# Editing a minibinder against ribosomal RNA small subunit methyltransferase D

The target is ribosomal RNA small subunit methyltransferase D from Gammaproteobacteria.

Target sequence: MSRNSHNVNRNSHRNKQPSRPANSKAGKLGEVRIIGGDWRGRKLPVLSAIGLRPTSDRVRETVFNWLQFEIPGANCLDVFSGSGALSFEALSRGAKHATLLELDSANAKQLKQNLQTLKVTNASVQQTDSLQWLSQPADEVYDVIFLDPPFNKGLMQEAVDKLFTSGYVKGNQAWLYLEQEKQLDWPTLPEGWVCHREKTTSQVRFGLFKKR

Starting minibinder sequence: MSRRYDPGRSRAERMELLGEDLQRVLRRSRAILEDGGGGDGQKARKVALNFRLLLEEYPEFFQ

Predicted complex (target, then binder):
């Protein structure tokens, strides 16, 4: 029996599969580690190869040091959740609630299983197209918003535009985290919104934004 | 770096940063207490956590 009967690389009973997209990647699990907070040191399975680029531990440590006084009790939105690393970290560090948006059904299922493993009751995973979701008028506002769209899709500016025009940003008290390819200029933000902190690694540019 | 540590910062600069972070903690704590969600015990623990984080960031002033 091929262990791939549950995966595309087994289901086709072809072993020399190139890194074909969904099925071979959907069958493999990597890990994300929670760095701080109540679950410090916990490891959670994530779908490792399917277009996911988990934020590195060092980037995540930097971001949550920047946000350390903003996360306790915060209502968080994770617009492009992926592995959920940012949301799980926020929850571990005392966030009030995290809403996780994820397009891919397998990733969304893994996020829900991880929340169940952690016995989290203060988070929700919504399998959805994030831009379509953001086009709806907001029925709540968020204190901390994570925007880490997939690379090379040109999604950042549209996500920022919809986030503000639909009313998801909690006035002048919210914090926006943006992560993108290192070579890109930041998106245009509404008047008064400024980069409070930023860094560039060999791979990504990431920054924290607030209204002045 | 995990904190706002900078080995070149003087004690006076650290005091200024403490003042800024205290204002952030107070603002966040006020928002927690005014929030309609969660129970009183949960809110109190979130406020306490935020102040504990402040003390841990500036141990040189609270020892």
């Amino acid at each position: 029996m091929s262990r791939n009967s549950h995966n595309v690389n087994r289901n086709s009973h072809r072993n020399k599969q190139p890194s074909r997209p969904a099925n071979s990647k959907a069958g493999k699990l990597g890990e994300v580690r929670i760095i701080g907070g109540d679950w410090r040191g916990r490891k959670l399975p994530v779908l490792s190869a399917i277009g996911l680029r988990p934020t590195s531990d060092r980037v995540r440590e930097t971001v949550f040091n920047w946000l350390q006084f903003e996360i306790p009790g915060a209502n968080c939105l994770d617009v492009f959740s992926g592995s959920g690393a940012l949301s799980f970290e926020a929850l571990s560090r005392g966030a009030k609630h995290a809403t996780l948006l994820e397009l891919d059904s397998a990733n969304a299922k893994q996020l829900k299983q991880n929340l169940q493993t952690l016995k989290v009751t203060n988070a929700s995973v919504q399998q959805t197209d994030s831009l379509q979701w953001l086009s709806q008028p907001a029925d709540e506002v968020y204190d901390v918003i994570f925007l880490d769209p997939p690379f090379n899709k040109g999604l950042m500016q549209e996500a920022v535009d919809k986030l503000f025009t639909s009313g998801y940003v909690k006035g002048n008290q919210a914090w926006l985290y943006l992560e993108q390819e290192k070579q890109l200029d930041w998106p245009t933000l509404p008047e008064g919104w400024v980069c409070h902190r930023e860094k560039t690694t060999s791979q990504v540019r990431f920054g924290l934004f607030k209204k002045r | 770096m995990s904190r706002r540590y900078d080995p070149g910062r003087s004690r006076a600069e650290r005091m200024e940063l403490l003042g800024e972070d205290l204002q952030r903690v107070l603002r966040r704590s006020r928002a927690i207490l005014e929030d309609g969600g969660g129970g009183d015990g949960q809110k109190a623990r979130k406020v306490a956590l935020n102040f504990r984080l402040l003390l841990e960031e500036y141990p040189e002033f609270f020892q």

All structures and binding effects here are computed, and would need experiments to confirm them.

1. The first mutant is R3P/G37S, with both edits in binder loops. Arg3 rests against the target's Asn65, while Gly37 has no lasting contact with the target. The pair is predicted to weaken binding, so the starting design stays. Pro3 loses the contact with Asn65, and Ser37 only grazes the target's Lys96. Losing the long arginine side chain may cost more than the serine returns here, though the two effects cannot be separated.

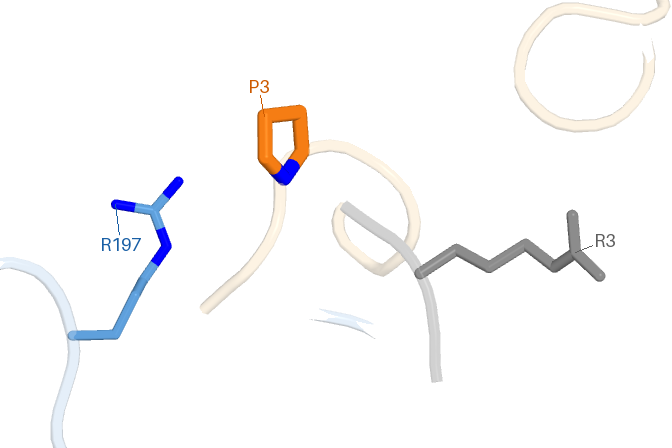
R3P near target Arg197, with the old binder laid onto the new pose, the old side chain in gray, the new one in orange and target residues in blue. Each close-up shows one of several predicted models, with close polar atoms joined by dashes; some don't hold up in repeat predictions, and the text doesn't count them.

2. R3P/G37S/L55M repeats those edits and adds one at Leu55, in the binder's second helix. Of the old residues, only Arg3 steadily touches the target, at Asn65. Predicted binding is greatly reduced relative to the start, and the edits are dropped. The mutant cannot be placed reliably on the target, so contacts do not explain why adding the methionine deepens the loss.

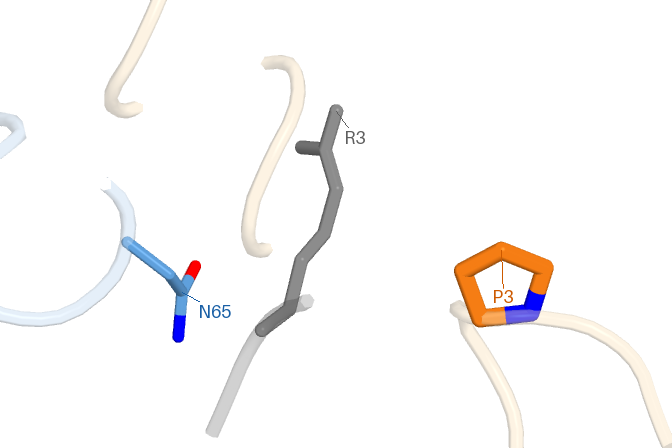
R3P beside target Asn65, with the mutant laid onto the earlier design's pose.

3. R9L/G37S/L55M changes two loop residues and one helix residue of the binder, none of which makes a stable contact with the target. The result is a large predicted gain, and this becomes the best design so far, with all three edits carried forward. Ser37 now hydrogen bonds to the target's Lys96, while Leu9 and Met55 stay out of the interface. Elsewhere, binder Arg4 reaches the backbone of target Asn65 and Trp66 and lies against Phe69, as binder Arg24 gives up its hold on Trp66, Phe69 and Glu70. The serine hydroxyl and this rearrangement may both help. G37S and L55M were also in mutant 2, however, so the gain seems to need Leu9, the retained Arg3, or both.

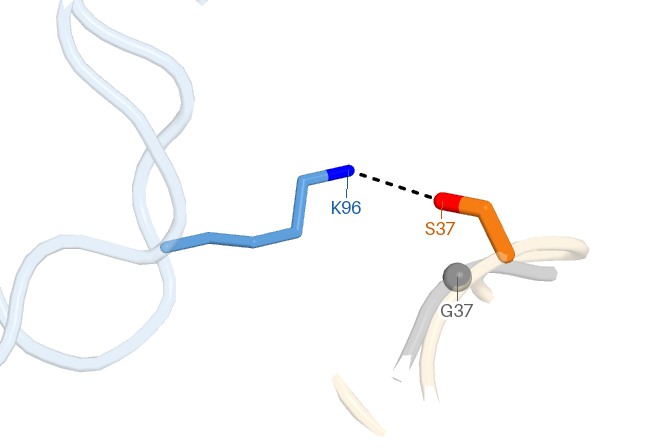
G37S with the target's Lys96.

4. Next comes I32V/L33M/K46L. In the binder's first helix, Ile32 sits against target Gly73 and Leu33 has no regular partner on the target. In the second, Lys46 lies along target Gly73 and Gly94 and hydrogen bonds to the Gly94 backbone. This combination is predicted to be strongly deleterious and is set aside. Val32 only brushes target Pro72 and Gly73, Leu46 contacts Pro72, and Met33 adds no contact. The bond from binder Ser37 to target Lys96 also disappears, along with some of binder Arg4's hydrogen bonds. Valine may be too short to cover a glycine, which has no side chain to meet it, but no edit is tested alone.

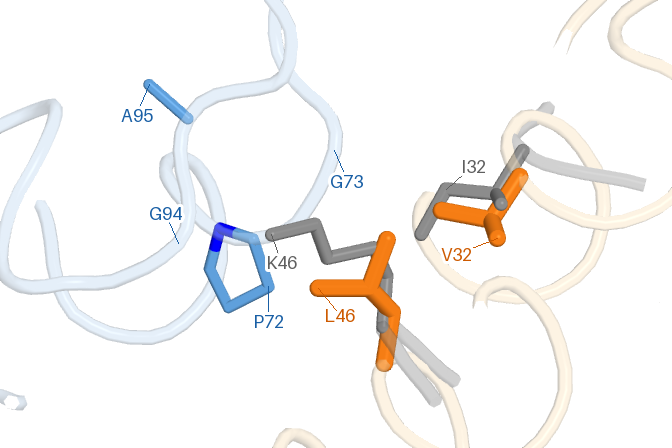
K46L and I32V with target Pro72, Gly73, Gly94 and Ala95.

5. R28E/N50V alters one residue in each binder helix. Arg28 contacts target Glu70 and Ala74, hydrogen bonds to the backbone of Pro72 and Gly73, and forms a salt bridge with Asp143. Binder Asn50 touches target Phe69 and Pro72 and bonds to the Phe69 backbone. The edits are predicted to impair binding severely, and neither is kept. No dependable bound structure emerges. A plausible cause is that glutamate puts a negative charge near Glu70 and Asp143, while valine's side chain cannot make a hydrogen bond.

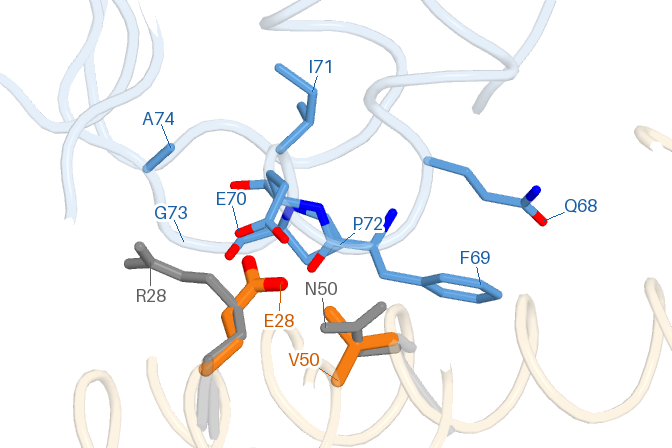
R28E and N50V laid onto the earlier design's pose, beside target residues Gln68 through Ala74.

6. R3T/R28Y/K46N replaces three basic binder residues. Arg3 bonds through its backbone to target Asn65, Arg28 spans target Glu70, the Pro72 loop and Asp143, and Lys46 meets target Gly73 and Gly94. A large predicted loss follows, leaving mutant 3 in place. The binder's position is too uncertain to read new contacts from. Like glutamate, tyrosine cannot form a salt bridge with Asp143, which suggests that position 28 favors a positive charge, although the other edits may contribute.

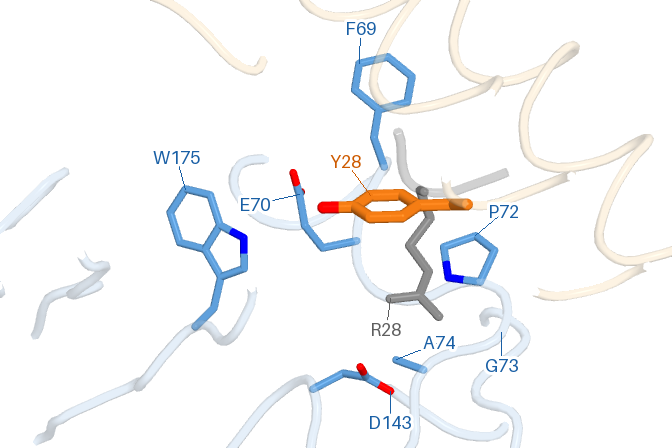
R28Y with target residues including Glu70, Pro72, Gly73, Asp143 and Trp175.

7. In R4K/N50L/L54F, all three original binder residues touch the target's Phe69. Arg4 also hydrogen bonds to target Asn65, Trp66 and Arg197, and Asn50 to the Phe69 backbone. Predicted binding is essentially unchanged, so the edits are not adopted. Lys4 merely skims Arg197, Leu50 lies against target Phe69 and Pro72, and Phe54 keeps the Phe69 contact. Binder Arg24 returns to Trp66 and Phe69, perhaps making up for the missing Arg4. Nonpolar side chains at positions 50 and 54 seem acceptable here beside the aromatic ring.

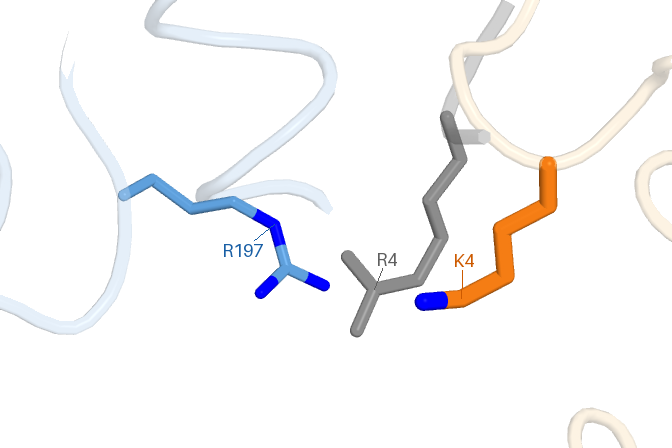
R4K near target Arg197, with the old binder laid onto the new pose.

8. I32L/K46H/L54F changes binder Ile32, which contacts target Gly73; Lys46, which contacts target Gly73 and Gly94; and Leu54, which contacts target Phe69. The mutant is predicted to weaken binding and is discarded. Leu32 and Phe54 keep the same partners, while His46 rests on target Pro72, Gly73 and Lys96 without bonding to Gly94. Binder Arg24 again replaces Arg4 at target Trp66 and Phe69. Since L54F was part of a neutral mutant, the altered shapes at positions 32 and 46 are the likelier cause.

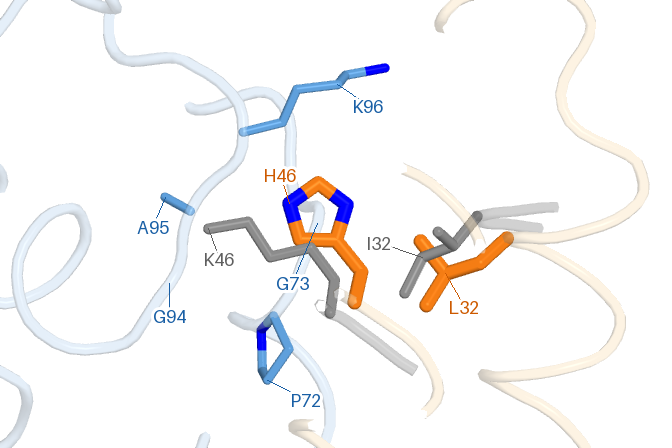
K46H and I32L with target Pro72, Gly73, Gly94, Ala95 and Lys96.

9. D6N/S37D/K46L involves binder Asp6, a loop residue with no persistent target contact; Ser37, which bonds to target Lys96; and Lys46, which bonds to the target's Gly94 backbone. Together they are predicted to be neutral, and mutant 3 remains the best design so far. Asn6 stays uninvolved, Asp37 forms a salt bridge with Lys96, and Leu46 leans on Gly94. Binder Arg24 once more takes over from Arg4. Either the Lys46 hydrogen bond is dispensable or the new contacts offset it. K46L also appeared in mutant 4, so more suspicion for that loss falls on its companions, I32V and L33M.

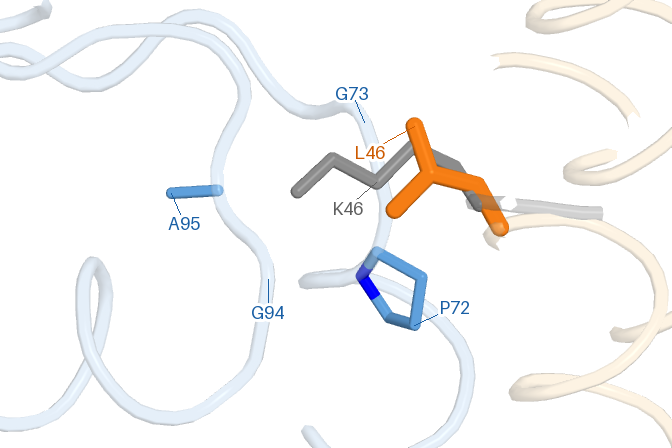
K46L with target Pro72, Gly73, Gly94 and Ala95.

10. The next mutant is R3L/V25Y/E57Q. Binder Arg3 has its backbone bond to target Asn65, Val25 in the first helix touches target Phe69, and Glu57 in the second touches Phe69 and hydrogen bonds to target Gln68. Predicted binding is sharply reduced, and the edits go no further. There is no trustworthy model of this complex. Tyrosine may be too bulky for valine's place beside Phe69, whereas glutamine could in principle still bond to Gln68.

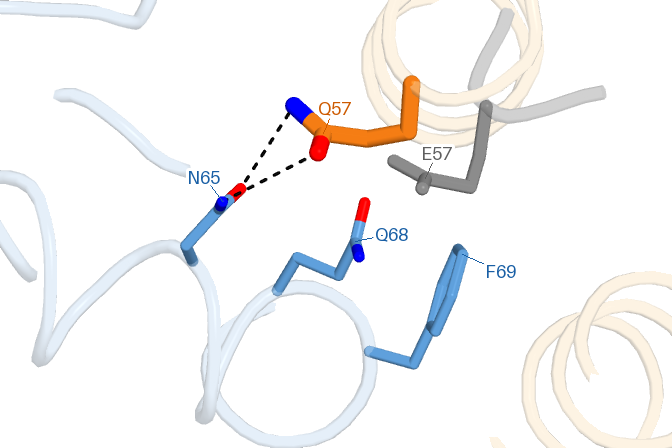
E57Q with target Asn65, Gln68 and Phe69.

11. D21I/D35I/L54Y edits binder Asp21 and Leu54, which meet target Phe69 from different helices, and the loop residue Asp35, which forms a salt bridge with target Lys96. The set is predicted to be highly deleterious and is not kept. The binder finds no convincing placement. Isoleucine cannot pair with the lysine's charge, and the other edits might disturb the fit around Phe69, but their shares of the loss are unknown.

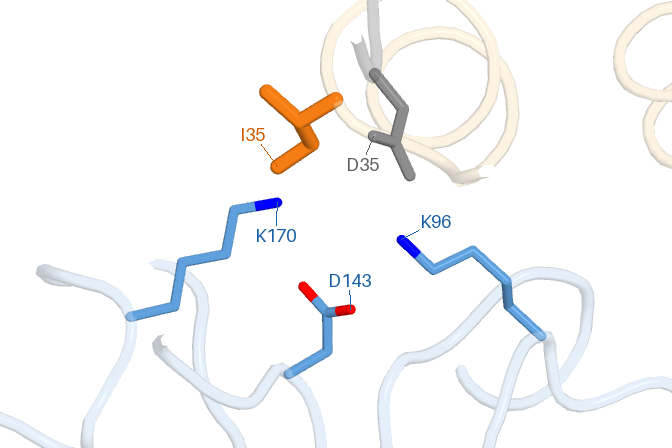
D35I laid onto the earlier design's pose, with target Lys96, Asp143 and Lys170.

12. R3Y/R4F puts aromatic rings near the binder's N-terminus, where Arg3 bonds to target Asn65 and Arg4 engages target Asn65, Trp66, Phe69 and Arg197. This is predicted to weaken binding greatly, so both arginines stay. The modelled complex is too uncertain to show new contacts. Phenylalanine's side chain cannot donate hydrogen bonds to the target backbone as arginine's does, and two adjacent rings may be hard to accommodate.

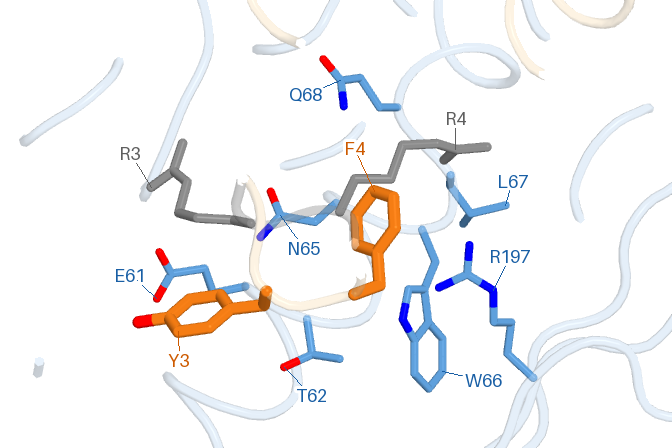
R4F and R3Y laid onto the earlier design's pose, with target residues including Glu61, Thr62, Asn65, Trp66 and Arg197.

13. R4K/L53R/L54F again changes three binder residues that touch target Phe69, with Leu53 also lying against target Gln68. The outcome is a large predicted loss, and mutant 3 stands. No reliable binding arrangement is found. Mutant 7 carried R4K and L54F with little net effect, which points toward L53R, although that mutant also had N50L. A charged side chain probably suits the nonpolar patch around Phe69 poorly at this position.

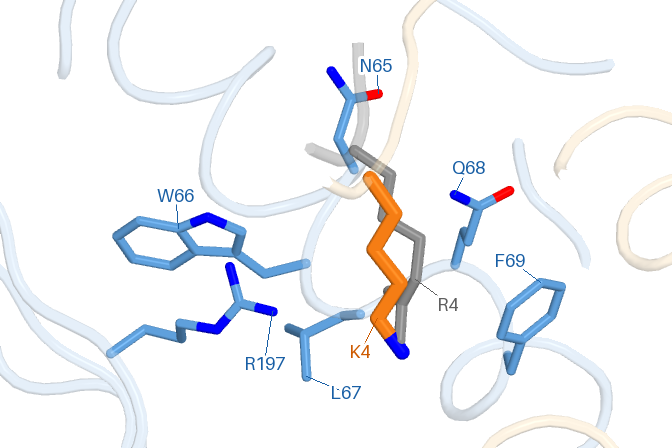
R4K with target residues Asn65 through Phe69 and Arg197.

14. R3P/G38L changes two binder loop residues: Arg3, with its backbone bond to target Asn65, and Gly38, which has no settled target contact. The pair is predicted to improve binding, and both edits are carried into the new best design so far. Leu38 rests against target Lys96, while Pro3 has only a glancing contact with Asn65. Binder Ser2 now touches target Glu61 and Thr62 and hydrogen bonds to Thr62. Some contacts fade, including binder Arg28's bond to the target's Gly73 backbone. Leucine may help by covering the lysine's hydrocarbon stem, and proline may help position Ser2. Yet R3P was also in mutants 1 and 2, so any benefit from it appears to depend on context.

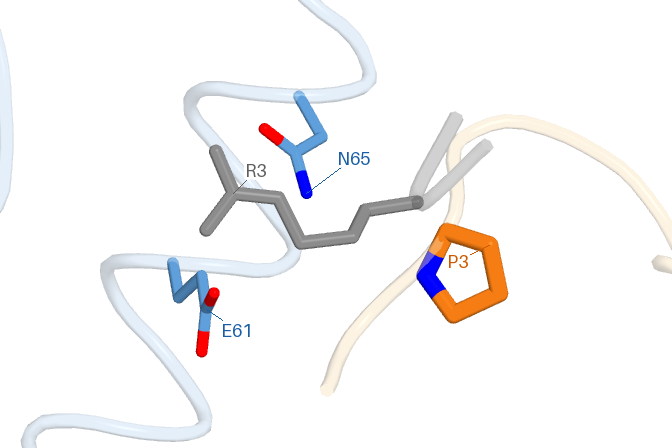
R3P with target Glu61 and Asn65.

15. R24Y/N50M replaces binder Arg24, now only in light contact with target Phe69, Glu70 and His196, and binder Asn50, which touches target Phe69 and Pro72 and bonds to the Phe69 backbone. Predicted binding is reduced relative to mutant 14, and the edits are dropped. Tyr24 lies against Phe69 and Glu70 and hydrogen bonds to Glu70, while Met50 keeps asparagine's neighbors without its hydrogen bond. Binder Arg28 gains a bond to the Phe69 backbone but loses its salt bridge with target Asp143, and binder Ile32 and Glu57 slip off target Gly73 and Phe69, respectively. These shifts may matter more than the lost Asn50 bond, which the neutral mutant 7 also lacked.

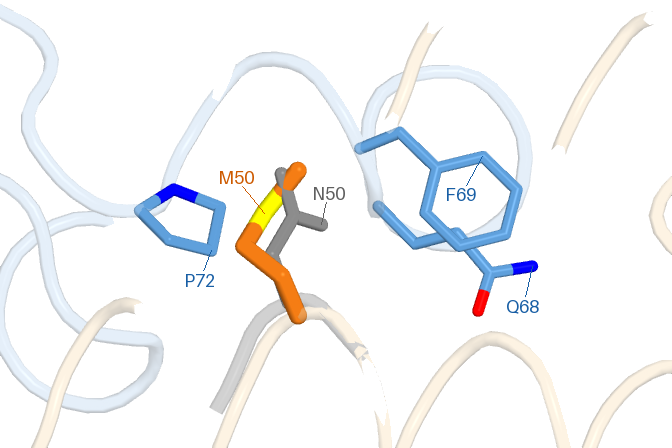
N50M with target Gln68, Phe69 and Pro72.

The best design overall is mutant 14, which differs from the start by R3P/R9L/G37S/G38L/L55M. Its predicted binding is greatly improved over the start, and its interface is modelled with confidence.

Final sequence: MSPRYDPGLSRAERMELLGEDLQRVLRRSRAILEDGSLGDGQKARKVALNFRLLMEEYPEFFQ

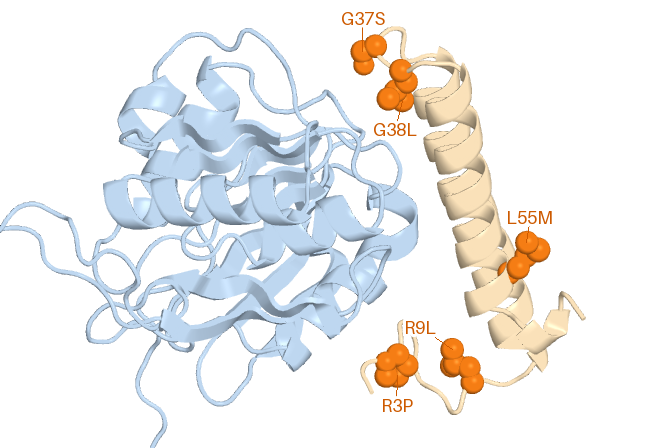
The whole final complex, with the target in pale blue, the binder in pale orange and side chains that differ from the start as orange spheres.

The predictions favor a binder that surrounds the target's Phe69 and covers the neighboring Pro72 and Gly73. Binder Val25, Leu53 and Leu54 supply nonpolar surface around the ring, joined by Asp21, Asn50 and Glu57, while Ile32, Lys46 and Leu49 cover the loop. Position 28 appears to want arginine, whose length and charge suit target Asp143. Leucine at 46 or 50 and phenylalanine at 54 are tolerated in some combinations, without a predicted gain.

At the target's Lys96, the favored arrangement is an acid at binder position 35, a small hydrogen bond acceptor at 37 and a nonpolar side chain at 38. At the binder's N-terminus, Ser2 and Arg4 offer hydrogen bonds to the target helix bearing Thr62, Asn65 and Trp66. Binder Leu9 and Met55 belong to the best combination, though no direct contact explains a role for them.

The predictions disfavor mutants that remove the binder's charge at 28 or 35, put a charge at 53, replace Ile32, or bring aromatic rings to 3, 4, 24 or 25. Each of these edits came with others, so they are cautions about combinations more than rules for single residues.